The starting design is a 126-residue nanobody (VHH) set against an ABM domain-containing protein from Novosphingobium.

Target sequence: MAIGGLVRLVPKPGAEAELLERVRDIVEDVRGEPGNVVAYVLRDDANPDDVLMFELFADDAAIAAHRAAPHSHEKGPKIAALLAKPMESQFVETRESLG

Starting nanobody: EVQLQASGGGLVQAGGSLRLSCAASGRTSRILVMAWFRQAPGKEREFVTAIDWNWGVTSYTDSVKGRFTISRDNAKNTVYLEMNSLKPEDTAVYYCATLLSNDGKDLYGEGAYDYWGQGTQVTVSS

Folding the sequences together gives this model.
Amino acid sequence: MAIGGLVRLVPKPGAEAELLERVRDIVEDVRGEPGNVVAYVLRDDANPDDVLMFELFADDAAIAAHRAAPHSHEKGPKIAALLAKPMESQFVETRESLG
Amino acid sequence: EVQLQASGGGLVQAGGSLRLSCAASGRTSRILVMAWFRQAPGKEREFVTAIDWNWGVTSYTDSVKGRFTISRDNAKNTVYLEMNSLKPEDTAVYYCATLLSNDGKDLYGEGAYDYWGQGTQVTVSS
């Protein structure tokens, strides 16, 4: 059973392109994490300037490693500075087997 | 579910320092935000500071900026509140709280938080 997150990032006016660029950059790092199953940057058709992320990790240890990763501490605050409001986030777990 | 244990309170003279700890146990992988609130006698509980668990982004109420520092140790599932230049106005019971999901909640309001510690008393004498 994989554990993941659904995240919504709402940019400050004028920060839309920079937010997307920075999120694409950090997600590339996330895909390189040994415990990452998948990571996607998504577009919300109803709110196309918002940036969504969907990430799955193998287990709780993978989440802990993700939070400790240098890219989280080095790049995350720069993304947060572009947001109009705190990121919205929800943990999810797969109901399906990964194999 | 998450259990929180705050500690480190005590009596200090004005101008002194204290360090509070809040240790989390249970389903700690689901923590998104840890916050400190405080309640002075006869007053409502008020926001002090918070730190997000993924990126380490901090926020502070104005009256403590430059004097208090929140930090975290993810390996120990613990947040710390370093309190410097303490004033009698900082006297309160300090509570830690945690948030497991954020659907646009007001993070400065106590109603946003899912789990709370029992609190630790800080008393600052003149």
């Amino acid at each position: 059973m994989a554990i993941g997150g659904l995240v919504r990032l709402v940019p400050k006016p004028g920060a839309e392109a920079e937010l997307l660029e920075r999120v694409r950059d950090i997600v590339e790092d996330v895909r390189g994490e040994p415990g990452n199953v998948v990571a996607y940057v998504l577009r919300d058709d109803a709110n196309p300037d918002d940036v969504l992320m969907f990430e799955l990790f193998a287990d709780d240890a993978a989440i802990a490693a993700h939070r400790a990763a240098p890219h989280s501490h080095e790049k995350g605050p720069k993304i947060a500075a572009l947001l109009a409001k705190p990121m919205e986030s929800q943990f999810v777990e797969t109901r399906e087997s990964l194999g | 579910e998450v259990q929180l244990q705050a500690s480190g309170g005590g009596l200090v003279q004005a101008g002194g320092s204290l360090r509070l700890s809040c240790a989390a146990s249970g389903r700690t992988s689901r923590i998104l935000v840890m916050a400190w609130f405080r309640q002075a006698p006869g007053k409502e509980r008020e926001f002090v500071t918070a730190i997000d668990w993924n990126w380490g982004v901090t926020s502070y109420t104005d009256s403590v900026k430059g004097r208090f520092t929140i930090s975290r140790d993810n390996a120990k599932n613990t947040v710390y509140l370093e309190m410097n230049s303490l004033k009698p106005e900082d006297t309160a019971v300090y509570y830690c709280a945690t948030l497991l999901s954020n659907d646009g909640k007001d993070l400065y309001g106590e109603g946003a938080y899912d789990y709370w510690g029992q609190g630790t008393q800080v008393t600052v004498s003149s």

Residues are numbered sequentially along each chain, not by an antibody scheme. All structures and binding changes here come from computation, and none has been measured at the bench.

All three binding loops touch the target. In CDR1, Arg27 forms a salt bridge with the target's Glu93, while Arg30 pairs with both Asp60 and Glu93 and rests on Ile3 and Phe91. Ser29 hydrogen-bonds to the target's Asp60, the backbones of Ser29 and Ile31 bond to its Arg67, and Leu32 lies against its Ser89 and Phe91. In CDR2, Trp53 and Asn54 flank the target's Arg67, and Trp55 sits against its Gly76, Ile79, Ala80 and Met87. In CDR3, Asn102 bonds to the target's backbone at Met87 and Ser89, and Leu107 covers its Pro86.

Every mutation is in the nanobody. Each mutant is built on and compared with the incumbent, the best design so far.

## Mutant 1: Trp53Leu

If Trp53Leu is made, would you call the result a stronger or weaker binder?

Prediction: Stronger.

In CDR2, Trp53 lies against the target's Arg67, whereas leucine only grazes it. The binder's Leu32 also loses touch with the target's Phe91. These losses do not explain the gain, though they suggest that the large ring is dispensable here. This mutant becomes the incumbent.

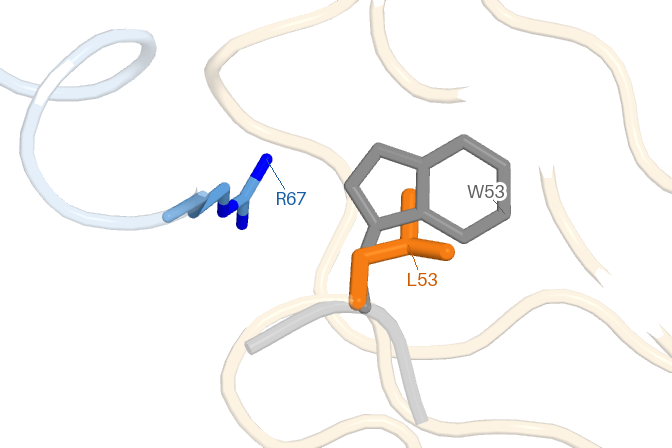
Trp53Leu beside the target's Arg67, with the old side chain in gray, the new one in orange and target residues in blue. These views use one predicted model apiece and draw its polar contacts as dashes; the text counts only contacts that most of the models share.

## Mutant 2: Leu32Ile

Statement: Leu32Ile would impair recognition of the target. True?

Prediction: Not true; recognition stays about steady.

Leucine at this CDR1 position touches the target's Ser89, and isoleucine reaches Phe91 as well. Meanwhile the binder's Trp55 loses contact with the target's Ala80. Either aliphatic shape seems to suit this strand surface, and the incumbent stays.

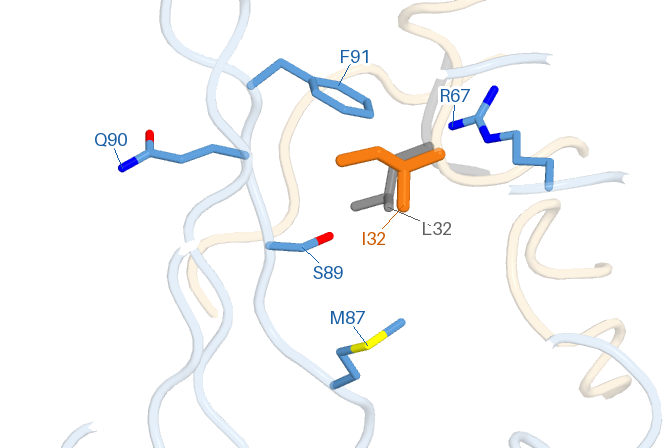
Leu32Ile with the target's Arg67, Met87, Ser89, Gln90 and Phe91.

## Mutant 3: Leu32Ile and Asp103Leu

Claim: the mutant with Leu32Ile and Asp103Leu is a better binder than the incumbent. Agree or disagree?

Prediction: Agree, it binds better.

Ile32 trades the target's Ser89 for Phe91. In CDR3, Asp103 hardly meets the target's Glu88, but leucine lies along Glu88, Ser89 and Gln90. New hydrogen bonds appear around it: from the binder's Ser101 to Gln90, from Asn102 to the Ser89 backbone, and from the Gly104 backbone to Glu88. Trp55 again lets go of the target's Ala80.

Since Leu32Ile alone changes little, Asp103Leu is the likely source of the gain. Removing a negative charge beside a glutamate may let the loop settle against the strand. Both mutations are carried forward.

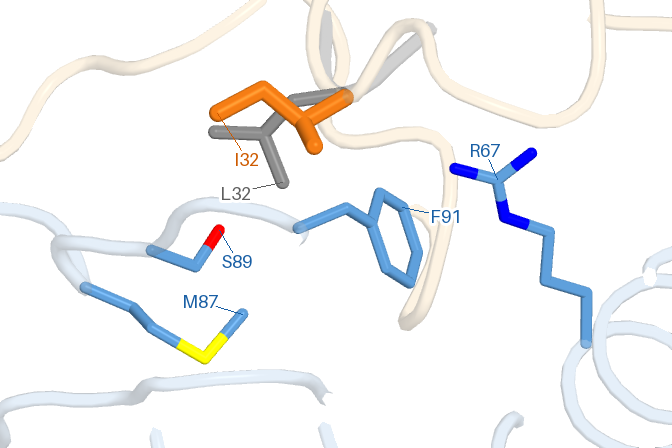
Leu32Ile with the target's Arg67, Met87, Ser89 and Phe91.

## Mutant 4: Gly104Ile and Leu107Thr

Does the mutant with Gly104Ile and Leu107Thr bind the target more tightly than the incumbent does?

Prediction: No, far less tightly.

Ile104 touches the target's Gln90 but lacks glycine's backbone bond to Glu88. Thr107 gives up leucine's contact with the target's Pro86, and a new contact between the binder's Leu103 and the target's Leu6 does not compensate. The loop may need glycine's flexibility, leucine's nonpolar cover or both; this pair cannot separate them.

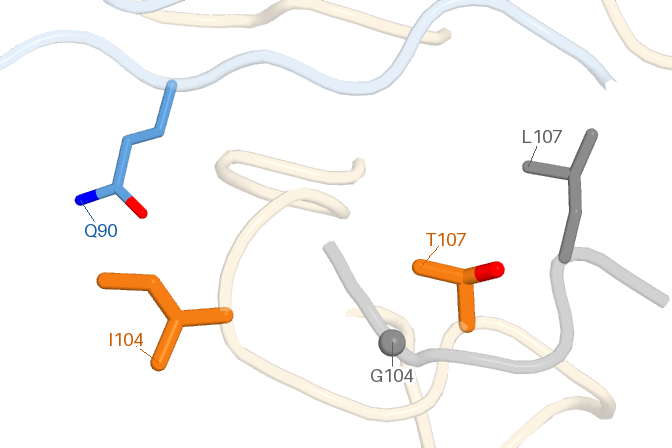
Gly104Ile and Leu107Thr with the target's Gln90, the old binder laid onto the new pose.

## Mutant 5: Val33Ala

Could Val33Ala give the binder a tighter hold on the target?

Prediction: No, a looser hold.

Neither side chain at this CDR1 position makes lasting contact with the target, yet the binder's Gly104 loses its backbone bond to the target's Glu88. Valine may support the loops from within the nanobody, so that trimming it disturbs CDR3.

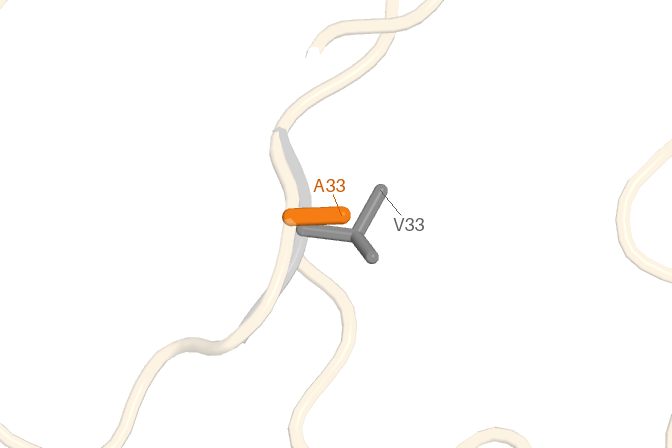
Val33Ala, with no target residue close enough to be drawn.

## Mutant 6: Trp55Thr and Ser101Gly

If Trp55Thr and Ser101Gly are made together, would you call the result a stronger or weaker binder?

Prediction: Much weaker.

In the incumbent, Trp55 fills a largely nonpolar pocket lined by the target's Leu9, Ile26, Met53, Ser72, Gly76, Ile79 and Met87. Ser101 touches and hydrogen-bonds to the target's Gln90. With both side chains cut back, the nanobody cannot be placed reliably, so there are no new contacts to interpret. This mutant alone cannot apportion the blame.

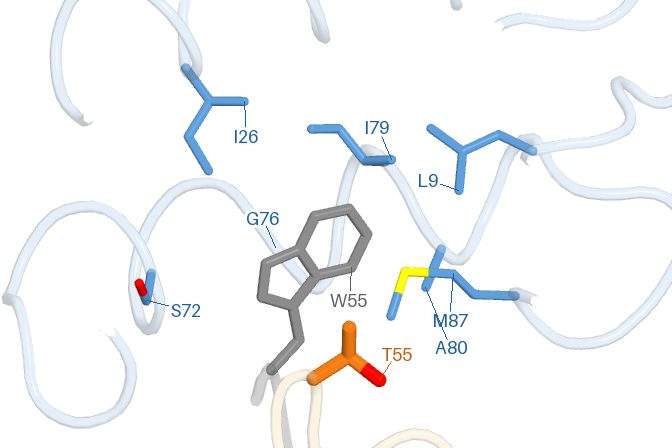
Trp55Thr with the target's Leu9, Ile26, Ser72, Gly76, Ile79, Ala80 and Met87.

## Mutant 7: Trp55Thr

Statement: Trp55Thr on its own would impair recognition of the target. True?

Prediction: True, recognition is severely impaired.

Even with Ser101 in place, no trustworthy binding arrangement emerges. Threonine is small and partly polar, and presumably leaves empty the pocket that tryptophan's ring fills. This mutation is enough to account for the previous result, which leaves the cost of Ser101Gly unknown.

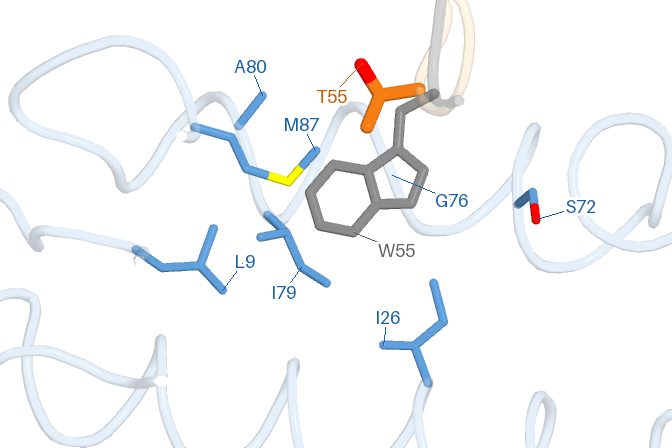
Trp55Thr among the target's Leu9, Ile26, Ser72, Gly76, Ile79, Ala80 and Met87.

## Mutant 8: Val57Ile

Claim: the Val57Ile mutant is a better binder than the incumbent. Agree or disagree?

Prediction: Disagree; it binds worse.

Val57, in CDR2, touches the target's Ala80. Isoleucine adds Gly76 and Met87, and the binder's Tyr108 picks up the target's Pro86. The added contacts do not explain the decline. Because Gly76 and Met87 also line the pocket for Trp55, the extra bulk may crowd its rim.

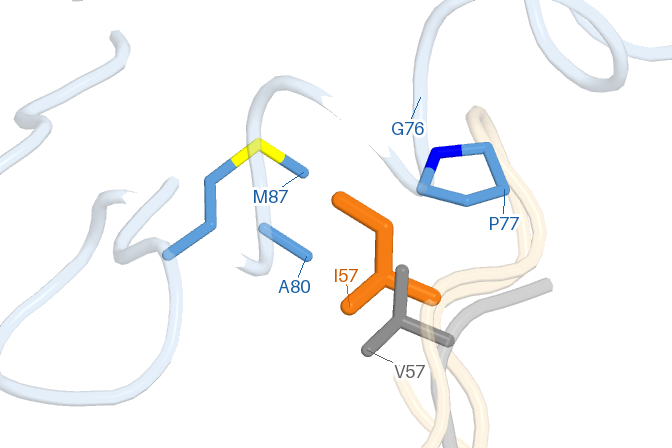
Val57Ile with the target's Gly76, Pro77, Ala80 and Met87.

## Mutant 9: Asn102Tyr

Does the Asn102Tyr mutant bind the target more tightly than the incumbent does?

Prediction: No, much less tightly.

Asparagine's side chain hydrogen-bonds to the target's backbone at Met87 and Ser89. Tyrosine lies against Met87 and Glu88 and keeps the main-chain pairing with Ser89, but makes neither side-chain bond. The binder's Ser101 also loses its bond to the target's Gln90. An aromatic ring appears to be a poor substitute for an amide along this strand.

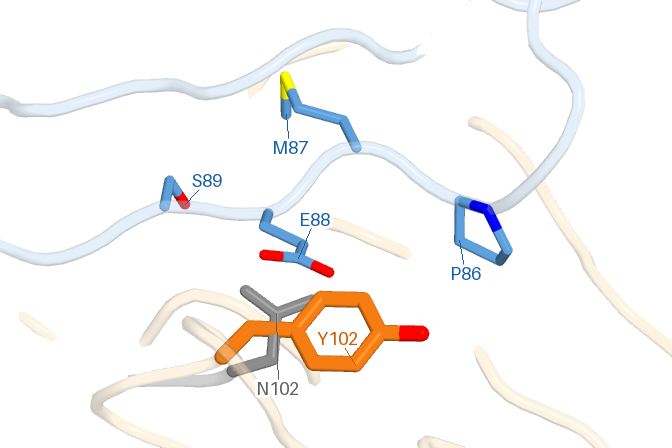
Asn102Tyr with the target's Pro86, Met87, Glu88 and Ser89.

## Mutant 10: Trp55Leu

Could Trp55Leu give the binder a tighter hold on the target?

Prediction: No, the hold loosens.

Leucine keeps the target's Gly76 and Met87 but misses Leu9, Ile26, Met53, Ser72 and Ile79. The binder's Arg30 gains some packing against the target's Glu93, without making up the loss. Nonpolar character seems insufficient unless the side chain also fills the pocket.

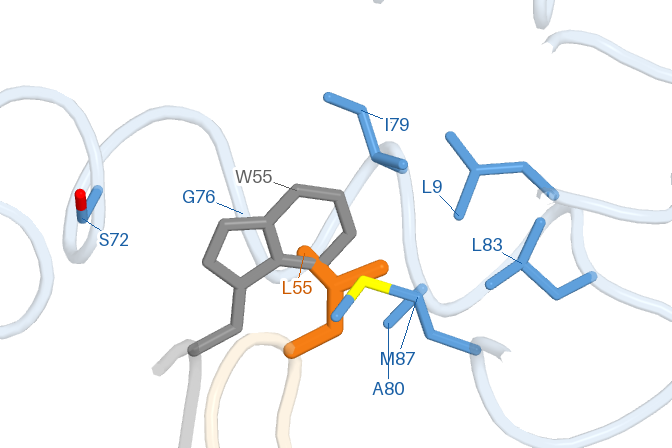
Trp55Leu with the target's Leu9, Ser72, Gly76, Ile79, Ala80, Leu83 and Met87.

## Mutant 11: Ser29Gly and Trp55Phe

If Ser29Gly and Trp55Phe are both made, would you call the result a stronger or weaker binder?

Prediction: Weaker.

Ser29 bonds to the target's Asp60 and, through its backbone, to Arg67; glycine merely brushes Ile63, Arg67 and Phe91. Phe55 retains the target's Gly76, Ile79 and Met87 but not the rest of the pocket. Elsewhere, the binder's Asn54 gains the target's Met87, and Arg30 settles against its Glu93. Both mutated positions lose interactions, so either could contribute.

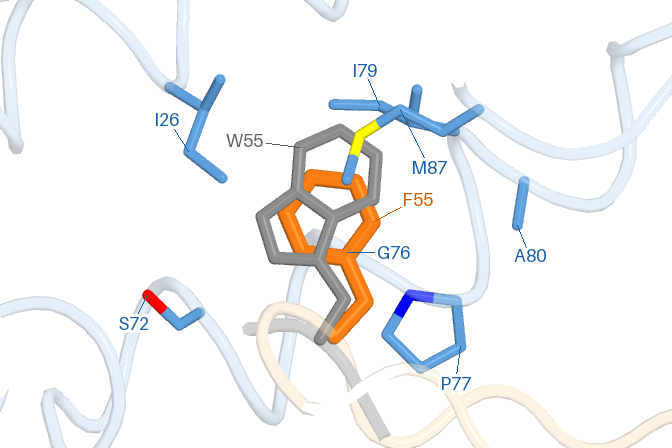
Trp55Phe with the target's Ile26, Ser72, Gly76, Pro77, Ile79, Ala80 and Met87.

## Mutant 12: Asn102Gln

Statement: Asn102Gln would impair recognition of the target. True?

Prediction: True, recognition is greatly impaired.

Glutamine offers the same amide on a longer arm. It keeps the bond to the target's Met87 backbone, the contact with Glu88 and the main-chain pairing with Ser89. However, its amide now bonds to Ser89's side chain instead of its backbone, and the binder's Ser101 again loses its bond to the target's Gln90. Together with the tyrosine result, this suggests that asparagine's exact length holds CDR3 in position.

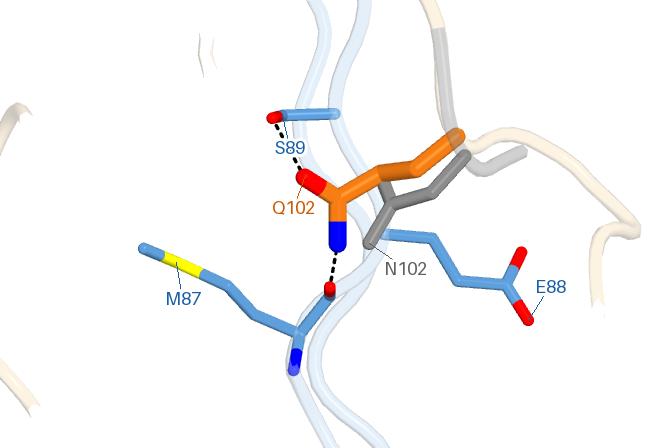
Asn102Gln with the target's Met87, Glu88 and Ser89.

## Mutant 13: Arg30Lys

Claim: the Arg30Lys mutant is a better binder than the incumbent. Agree or disagree?

Prediction: Disagree; it binds worse.

Lysine preserves the positive charge, the contacts with the target's Ile3 and Phe91, and the salt bridge to Glu93. The bridge to Asp60 disappears. Arginine's broad guanidinium group can span both acidic residues, which lysine's compact amino group apparently cannot.

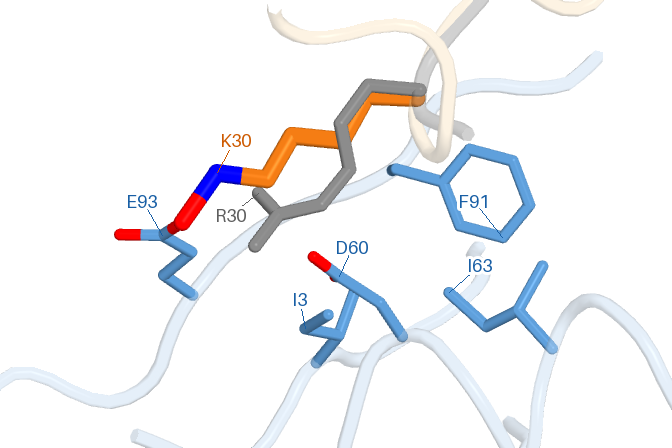
Arg30Lys with the target's Ile3, Asp60, Ile63, Phe91 and Glu93.

## Mutant 14: Arg30Asp

Does the Arg30Asp mutant bind the target more tightly than the incumbent does?

Prediction: No, far less tightly.

Aspartate loses the salt bridges and the target's Ile3, keeping only Phe91, from which the binder's Ile32 now pulls away. The binder's Thr28, Ser29 and Asp52 find new contacts with the target's Arg67, Ile63 and Met87, respectively, but these do not rescue it. A negative charge near Asp60 and Glu93 probably replaces attraction with repulsion, consistent with a larger drop than for lysine.

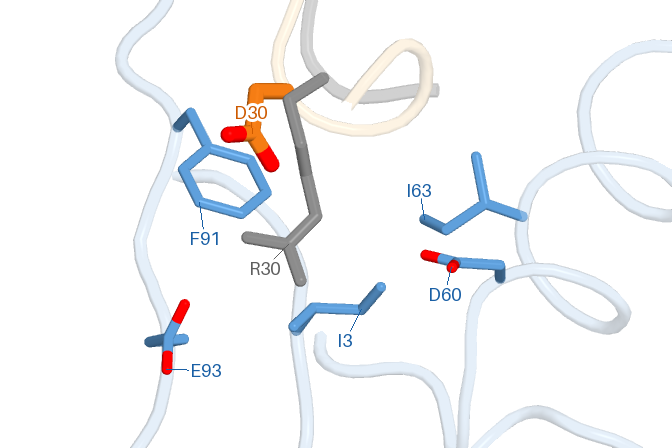
Arg30Asp with the target's Ile3, Asp60, Ile63, Phe91 and Glu93.

## Mutant 15: Leu100Pro

Could Leu100Pro give the binder a tighter hold on the target?

Prediction: No, a much looser hold.

Both residues only skim the target's Ser89, Gln90 and Phe91. The losses fall on CDR3 neighbours: Ser101 no longer bonds to the target's Gln90, and Leu103 leaves its Ser89. Proline restricts the backbone and lacks an amide hydrogen, so it may distort the stretch that meets the strand.

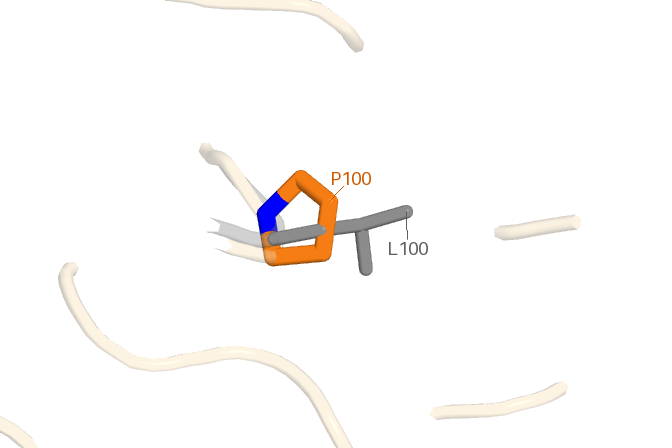
Leu100Pro, with no target residue near enough to be drawn.

## Mutant 16: Asn54Thr

If Asn54Thr is made, would you call the result a stronger or weaker binder?

Prediction: Stronger.

Asn54, in CDR2, touches and hydrogen-bonds to the target's Arg67. Threonine gives up that bond but nestles against both His66 and Arg67. Its compact, branched side chain may fit this helix well enough to outweigh the lost bond. This mutant becomes the incumbent.

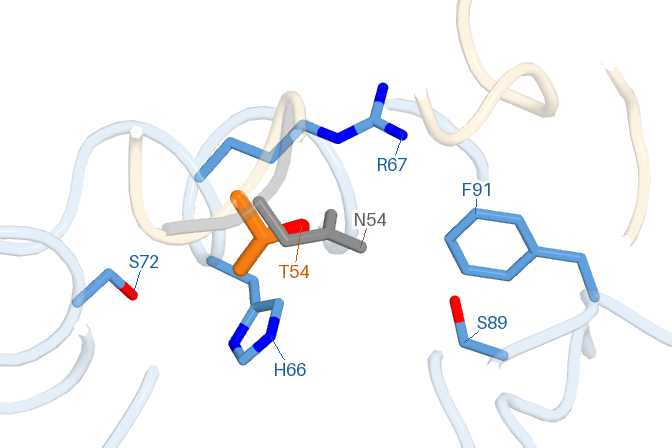
Asn54Thr with the target's His66, Arg67, Ser72, Ser89 and Phe91.

## Mutant 17: Trp55Phe

Statement: Trp55Phe, now alongside Thr54, would impair recognition of the target. True?

Prediction: True, recognition suffers badly.

Phenylalanine reaches the target's Leu9, Gly76, Ile79 and Met87 but misses Met53 and Ser72. The binder's Thr54 also comes away from the target's His66 and Arg67, and Val57 from its Pro77. Gains in CDR1, including a salt bridge from Arg27 to the target's Asp60, do not offset this. Tryptophan's larger ring appears both to fill the pocket and to position its CDR2 neighbours.

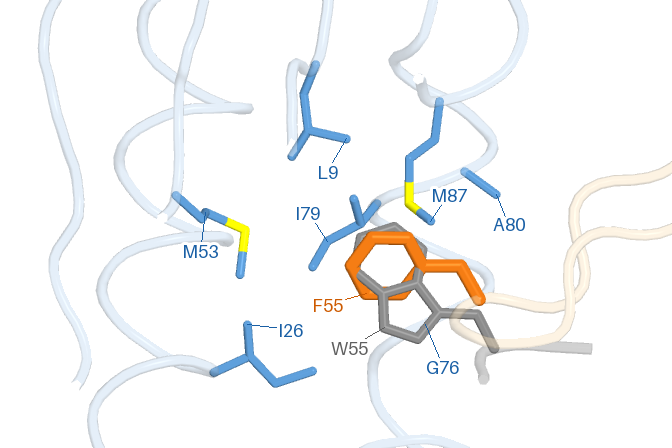
Trp55Phe with the target's Leu9, Ile26, Met53, Gly76, Ile79, Ala80 and Met87.

## Mutant 18: Thr54Phe and Leu103Asp

Claim: the mutant with Thr54Phe and Leu103Asp is a better binder than the incumbent. Agree or disagree?

Prediction: Disagree; it binds worse.

Phe54 adds the target's Ile63 and Phe91 to His66 and Arg67, and CDR1 gains contacts too. However, the binder's Trp55 loses the target's Met53, and Val57 loses its Pro77. Asp103 withdraws from the strand, scarcely reaching the target's Glu88, and Ser101's bond to Gln90 goes. Restoring aspartate plausibly undoes the earlier CDR3 gain, but phenylalanine may also displace CDR2, and neither mutation is isolated here.

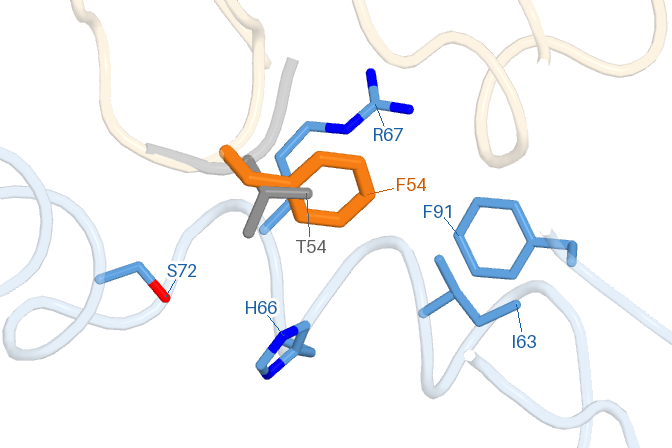
Thr54Phe with the target's Ile63, His66, Arg67, Ser72 and Phe91.

## What this target wants

The best design is mutant 16, which carries Leu32Ile, Trp53Leu, Asn54Thr and Asp103Leu. It is predicted to bind far better than the starting nanobody, with a confidently modelled interface.

Final sequence: EVQLQASGGGLVQAGGSLRLSCAASGRTSRIIVMAWFRQAPGKEREFVTAIDLTWGVTSYTDSVKGRFTISRDNAKNTVYLEMNSLKPEDTAVYYCATLLSNLGKDLYGEGAYDYWGQGTQVTVSS

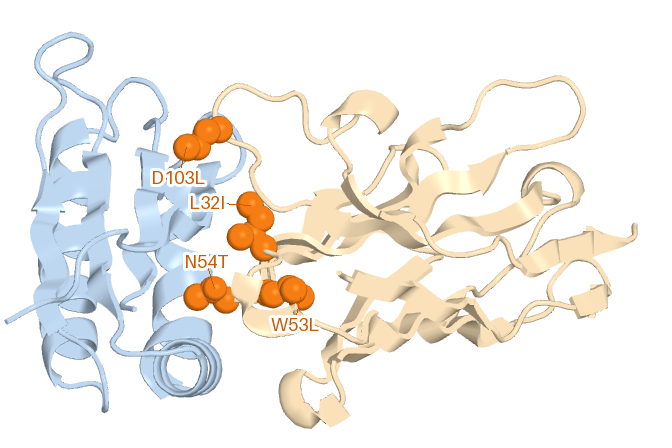
The final complex, with the target in pale blue, the binder in pale orange and the side chains that differ from the start as orange spheres.

In CDR1, the predictions favor arginine at position 30, bridging the target's Asp60 and Glu93 while resting on Ile3 and Phe91. Arg27 and Ser29 add polar contacts to the same acidic patch. Position 32 accepts leucine or isoleucine, and valine is preferred to alanine at 33.

In CDR2, they favor tryptophan at 55, filling the pocket formed by the target's Leu9, Met53, Ser72, Gly76, Ile79 and Met87. Around it, modest side chains do well: leucine at 53, threonine at 54 against the target's His66 and Arg67, and valine at 57.

In CDR3, they favor a close fit to the target's strand from Met87 to Gln90, with asparagine at 102 bonding to the backbone and a nonpolar leucine at 103. Ser101, Gly104 and Leu107 also make contacts, though they are tested only in pairs of mutations.

The predictions argue against shrinking the side chain at 55, reversing the charge at 30, lengthening or enlarging 102, and placing proline at 100 or aspartate at 103. Even conservative swaps can lower predicted binding on this target, and extra contacts do not guarantee a gain.